# Nanobody substitutions against a thioesterase domain-containing protein

Target, a thioesterase domain-containing protein from a Chloroflexota bacterium: MVKENIDSKLLDLIAPESIAYWSLLGIEVESAVQDDIKLGLSMRPELGTRLPEIIHGGAIGSLIDAAAGAMTSTLRQEDDETWVGQATIDMNITFLGPAKGHIIAKPTLLRQSRAFSFVQVDVSNEDNKLVAVGRVTYSIIRAR

Starting nanobody, numbered sequentially: EVQLVESGGGLVQAGGSLRLSCVASGITLGLHTMAWYRQPPGNERDWVATIGRVHISYADSVKGRFTVSRDNAKNTLYLQMNSLEPEDTATYYCWDARNQIWGQGTLVTVSS

Every structure and binding outcome here comes from computation, not experiment.

## CDR2 and the neighbouring loops

Problem: How does R53G, in the binder's CDR2, affect binding?

Solution: The candidate is expected to be a far weaker binder than the parent sequence, and has no reliable pose. R53 hydrogen-bonds to target E28 through its backbone. Glycine keeps those atoms, so its flexibility may be what unsettles the loop.

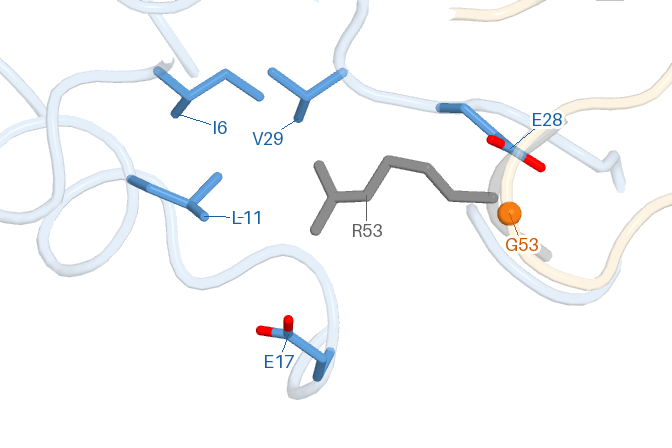
R53G overlaid on the parent's pose near target E28 and V29, with the old side chain gray, the new one orange and target residues blue. These views use one predicted model apiece and draw its polar contacts as dashes; the text follows the consensus of the predictions, so the two can differ.

Problem: What follows from S57G in CDR2 with R98D in CDR3?

Solution: A weaker binder is expected, with no dependable pose. S57 only grazes target S42, M43 and R44, whereas R98 packs against target E30 and makes a backbone hydrogen bond to target K38. Aspartate near E30 could be repelled, though neither substitution is tested alone.

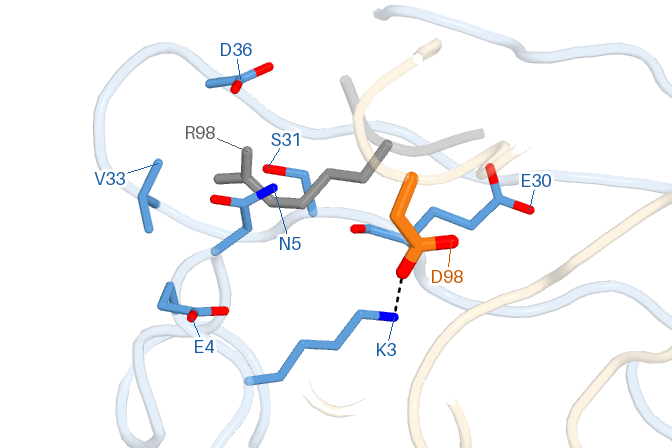
R98D with target E30, S31 and D36.

Problem: How does G52D in CDR2 fare with W95N in CDR3?

Solution: The pair is expected to give a much weaker binder, whose placement is uncertain. W95 lies against target H102, I104 and E126, a surface the small, polar asparagine probably cannot cover. G52D also puts an acid where glycine skims target E28.

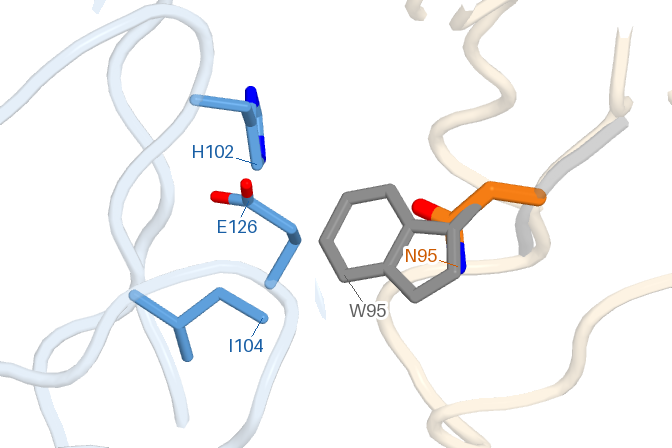
W95N overlaid on the parent's pose beside target H102, I104 and E126.

Problem: What do I27V in CDR1 and V54P in CDR2 do?

Solution: Expect a far weaker binder, without a trustworthy pose. Binder I27 hardly reaches target E4, but V54 packs on target E28 and hydrogen-bonds to it through the backbone. Proline lacks an amide hydrogen and restricts the chain, which could disrupt that pairing.

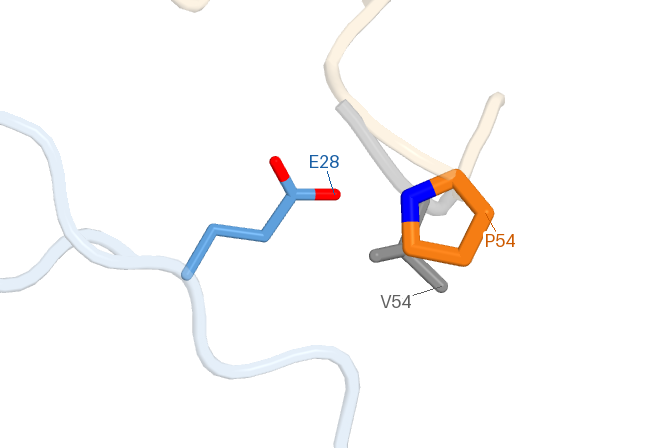
V54P overlaid on the parent's pose beside target E28.

Problem: What happens with R53Q and S57N, both in CDR2?

Solution: This candidate is expected to be a stronger binder and becomes the parent sequence. Q53 retains the backbone bond to target E28, while N57 packs on target S42 and R44, which serine only brushed. Binder H55 gains packing on E28 but loses its bond to target S23. Binder T50 stops packing on S42, and binder D60 loses its bond to target E53. The longer reach of asparagine may help, but credit belongs to the pair.

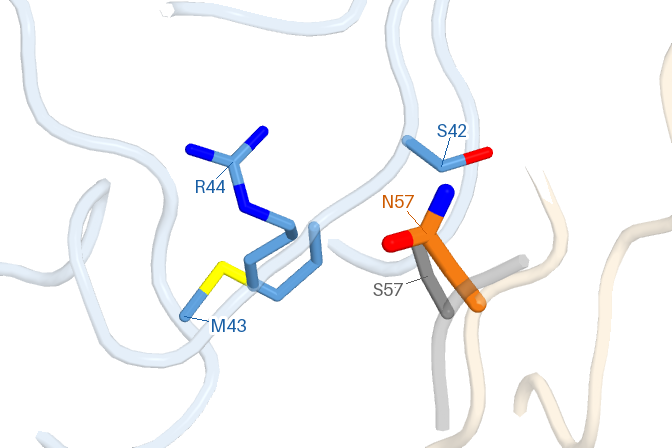
S57N with target S42, M43 and R44.

## The start of CDR1 and other contact sites

Problem: How does G26R in CDR1 combine with V54P?

Solution: A much weaker binder is expected, and no convincing pose emerges. Binder G26 scarcely meets target E4. Arginine could complement that acid, but proline again threatens the backbone bond between position 54 and target E28.

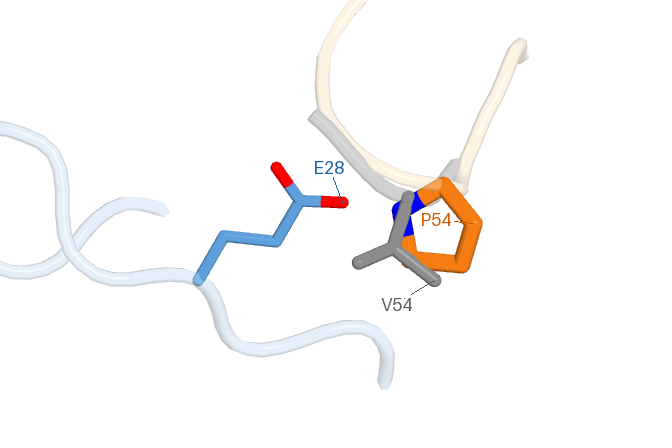
V54P overlaid on the parent's pose, with target E28.

Problem: What is the effect of I27V with Q53E in CDR2?

Solution: The candidate is expected to be a far weaker binder, and its pose is unresolved. In this parent, binder I27 packs on target E4 and bonds to it through the backbone. Valine may pack less well, while Q53E adds negative charge beside its backbone partner, target E28. Either could be responsible.

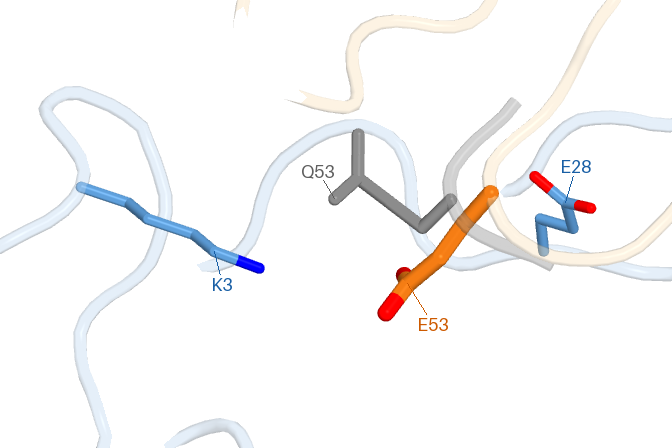
Q53E with target K3 and E28.

Problem: What about I27F in CDR1 with N57T in CDR2?

Solution: Together they are expected to make a much weaker binder, with no secure placement. Phenylalanine adds bulk where isoleucine rests on target E4. Threonine branches close to the backbone and may not reproduce the fit of N57 against target S42 and R44.

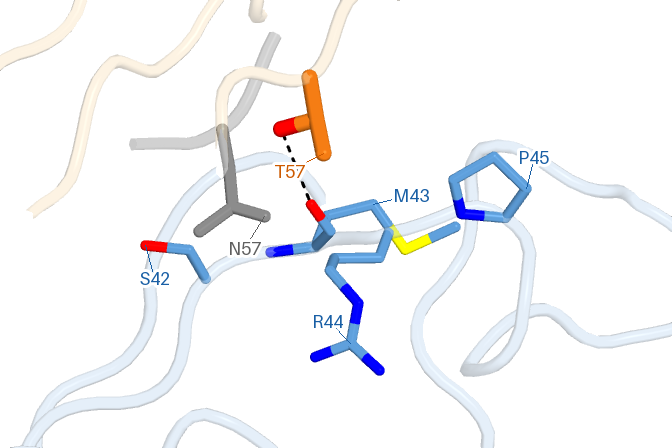
N57T with target S42, M43, R44 and P45.

Problem: How does I27V fare with A97F in CDR3?

Solution: Expect a far weaker binder, lacking a reliable pose. A97 lightly touches target E30, H102 and I104, and a phenyl ring may not fit among them. However, every candidate carrying I27V fares badly, so the shorter side chain against target E4 is also suspect.

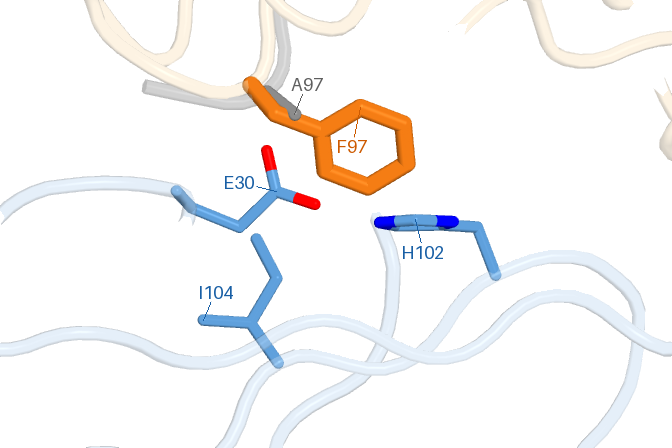
A97F overlaid on the parent's pose among target E30, H102 and I104.

Problem: What comes of G26A in CDR1 with G52D in CDR2?

Solution: The expected result is a much weaker binder that cannot be placed with confidence. Binder G26 and G52 only graze target E4 and E28, respectively. The glycines may permit backbone shapes that other residues resist, and aspartate could repel E28.

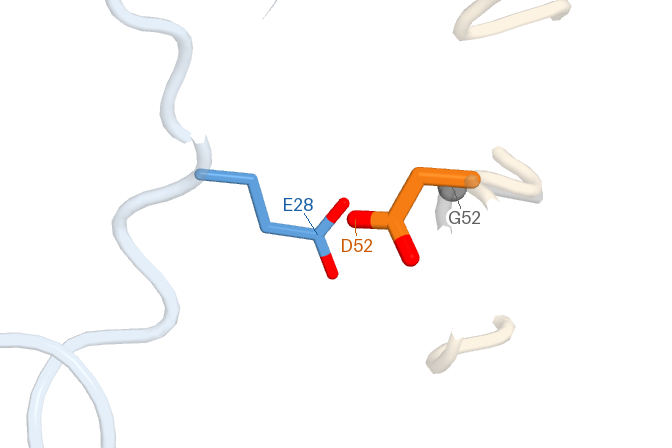
G52D overlaid on the parent's pose beside target E28.

## CDR1 and CDR2 along the target strand

Problem: What does T33S, in CDR1, do alone?

Solution: It is expected to yield a stronger binder, and the candidate becomes the parent sequence. T33 packs on and hydrogen-bonds to target E30. Serine gives up the packing, keeps the bond and adds a backbone bond. Binder H32 and A97 now pack on E30, while H55 trades packing on target E28 for a bond to the backbone of target S23. Removing a methyl group apparently lets the loop settle closer to the strand.

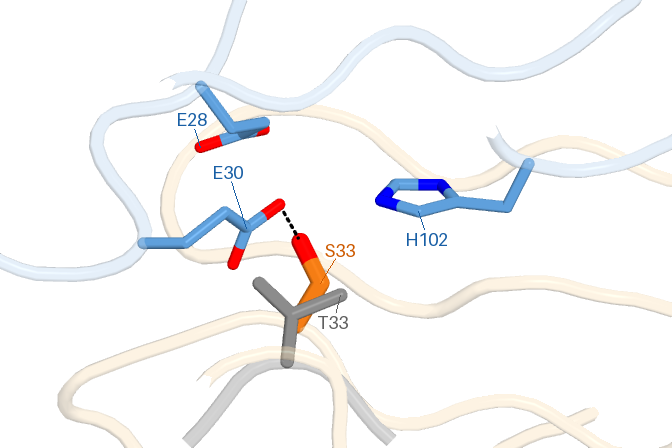
T33S with target E28, E30 and H102.

Problem: How do L31Y in CDR1 and V54G in CDR2 perform?

Solution: A far weaker binder is expected, with no credible pose. L31 only brushes target I6 and V29, where tyrosine might crowd the site. Glycine could loosen the backbone that V54 presents to target E28.

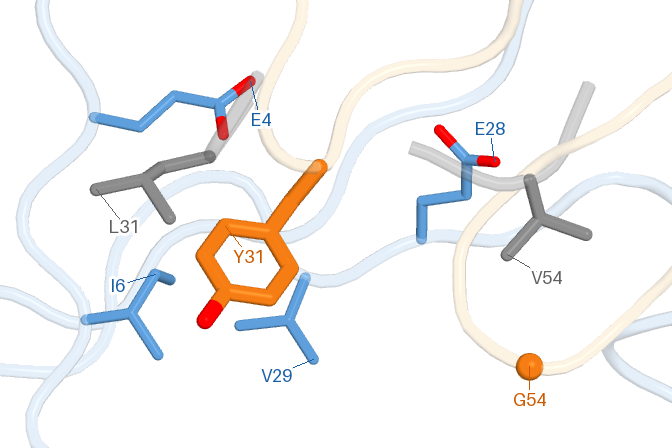
L31Y and V54G with target E4, I6, E28 and V29.

Problem: What follows from H32M in CDR1 with V54L in CDR2?

Solution: This candidate is expected to be a weaker binder. L54 keeps the backbone bond to target E28 and adds packing, and binder Q100 gains a bond to the backbone of target N125. But M32 hardly touches target E30, which histidine packed against, and R98 also loses its packing there. The losses around E30 plausibly outweigh the gains.

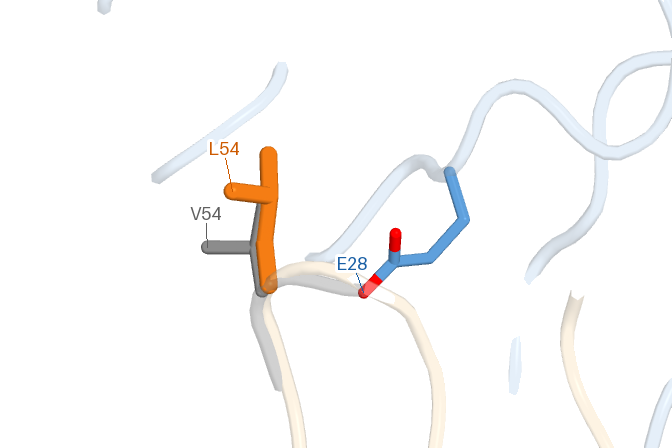
V54L beside target E28.

Problem: What does T28I, in CDR1, do alone?

Solution: Expect a weaker binder. T28 has no consistent target contact, whereas I28 packs on target E4 and bonds to it through the backbone. Binder H32 gains a hydrogen bond to E4, and R98 a salt bridge. Meanwhile, H32 and A97 stop packing on target E30, and S33 loses its backbone bond there. The binder seems to shift toward the target's N-terminal loop at the expense of the more useful strand contacts.

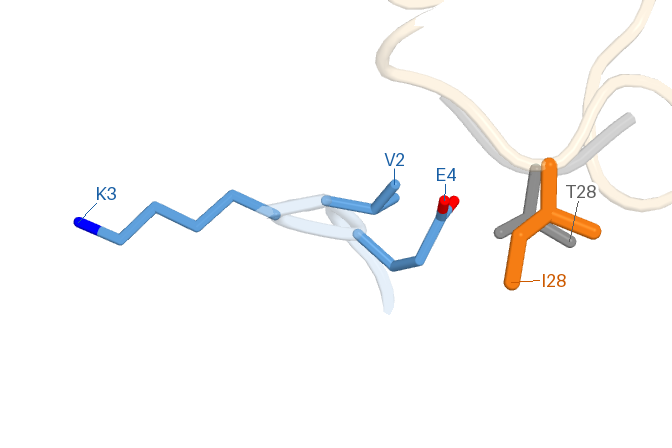
T28I with target V2, K3 and E4.

## CDR2 and CDR3

Problem: How does V54K in CDR2 fare with Q100M in CDR3?

Solution: The pair is expected to make a stronger binder and is carried forward. K54 preserves the backbone bond to target E28. Its charge may suit that acid, although no salt bridge appears. Q100 hydrogen-bonds to and packs on target N128, while methionine gives up the bond and extends the packing to hydrophobic target I104. Binder H55 regains packing on E28 and loses its bond to target S23. The contributions of the two substitutions cannot be separated.

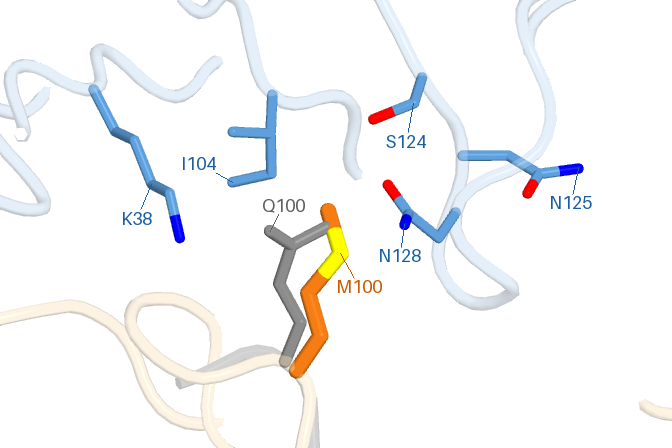
Q100M with target K38, I104, S124, N125 and N128.

## What this target wants

The best design carries T33S, R53Q, V54K, S57N and Q100M. It is expected to be a far stronger binder than the starting nanobody, with a moderately confident modelled interface.

Final sequence: EVQLVESGGGLVQAGGSLRLSCVASGITLGLHSMAWYRQPPGNERDWVATIGQKHINYADSVKGRFTVSRDNAKNTLYLQMNSLEPEDTATYYCWDARNMIWGQGTLVTVSS

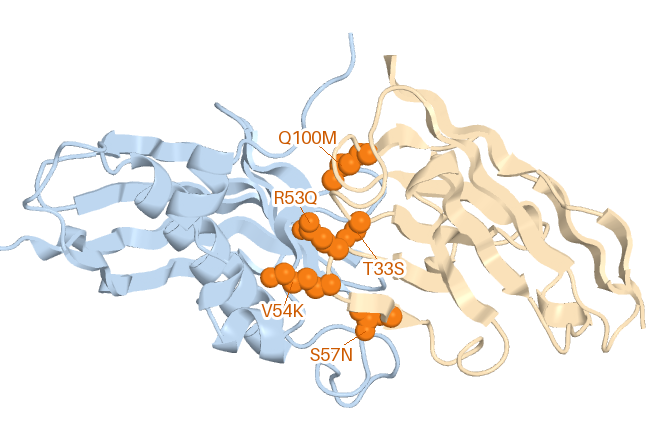
The final complex, with the target pale blue, the binder pale orange and side chains that differ from the start as orange spheres.

The predictions favor a close fit to the target strand bearing E28 and E30. Binder Q53, K54 and H55 offer backbone hydrogen bonds to E28. At E30, a small hydroxyl side chain at binder position 33 works alongside packing from H32 and A97.

Nearby, the predictions favor asparagine at binder position 57 against target S42, and large nonpolar side chains, W95 and M100, over target I104. The binder's framework contributes too, with W47 on target M43 and G101, and Y37 and W102 on target E126, though these positions go untested.

The predictions disfavor glycine at binder position 53 and gaining contacts with target E4 at the cost of E30. On evidence from paired substitutions only, they also argue against proline or glycine at binder position 54, acids at 52, 53 or 98, bulky rings at 31 or 97, and replacing the binder's G26, I27 or W95.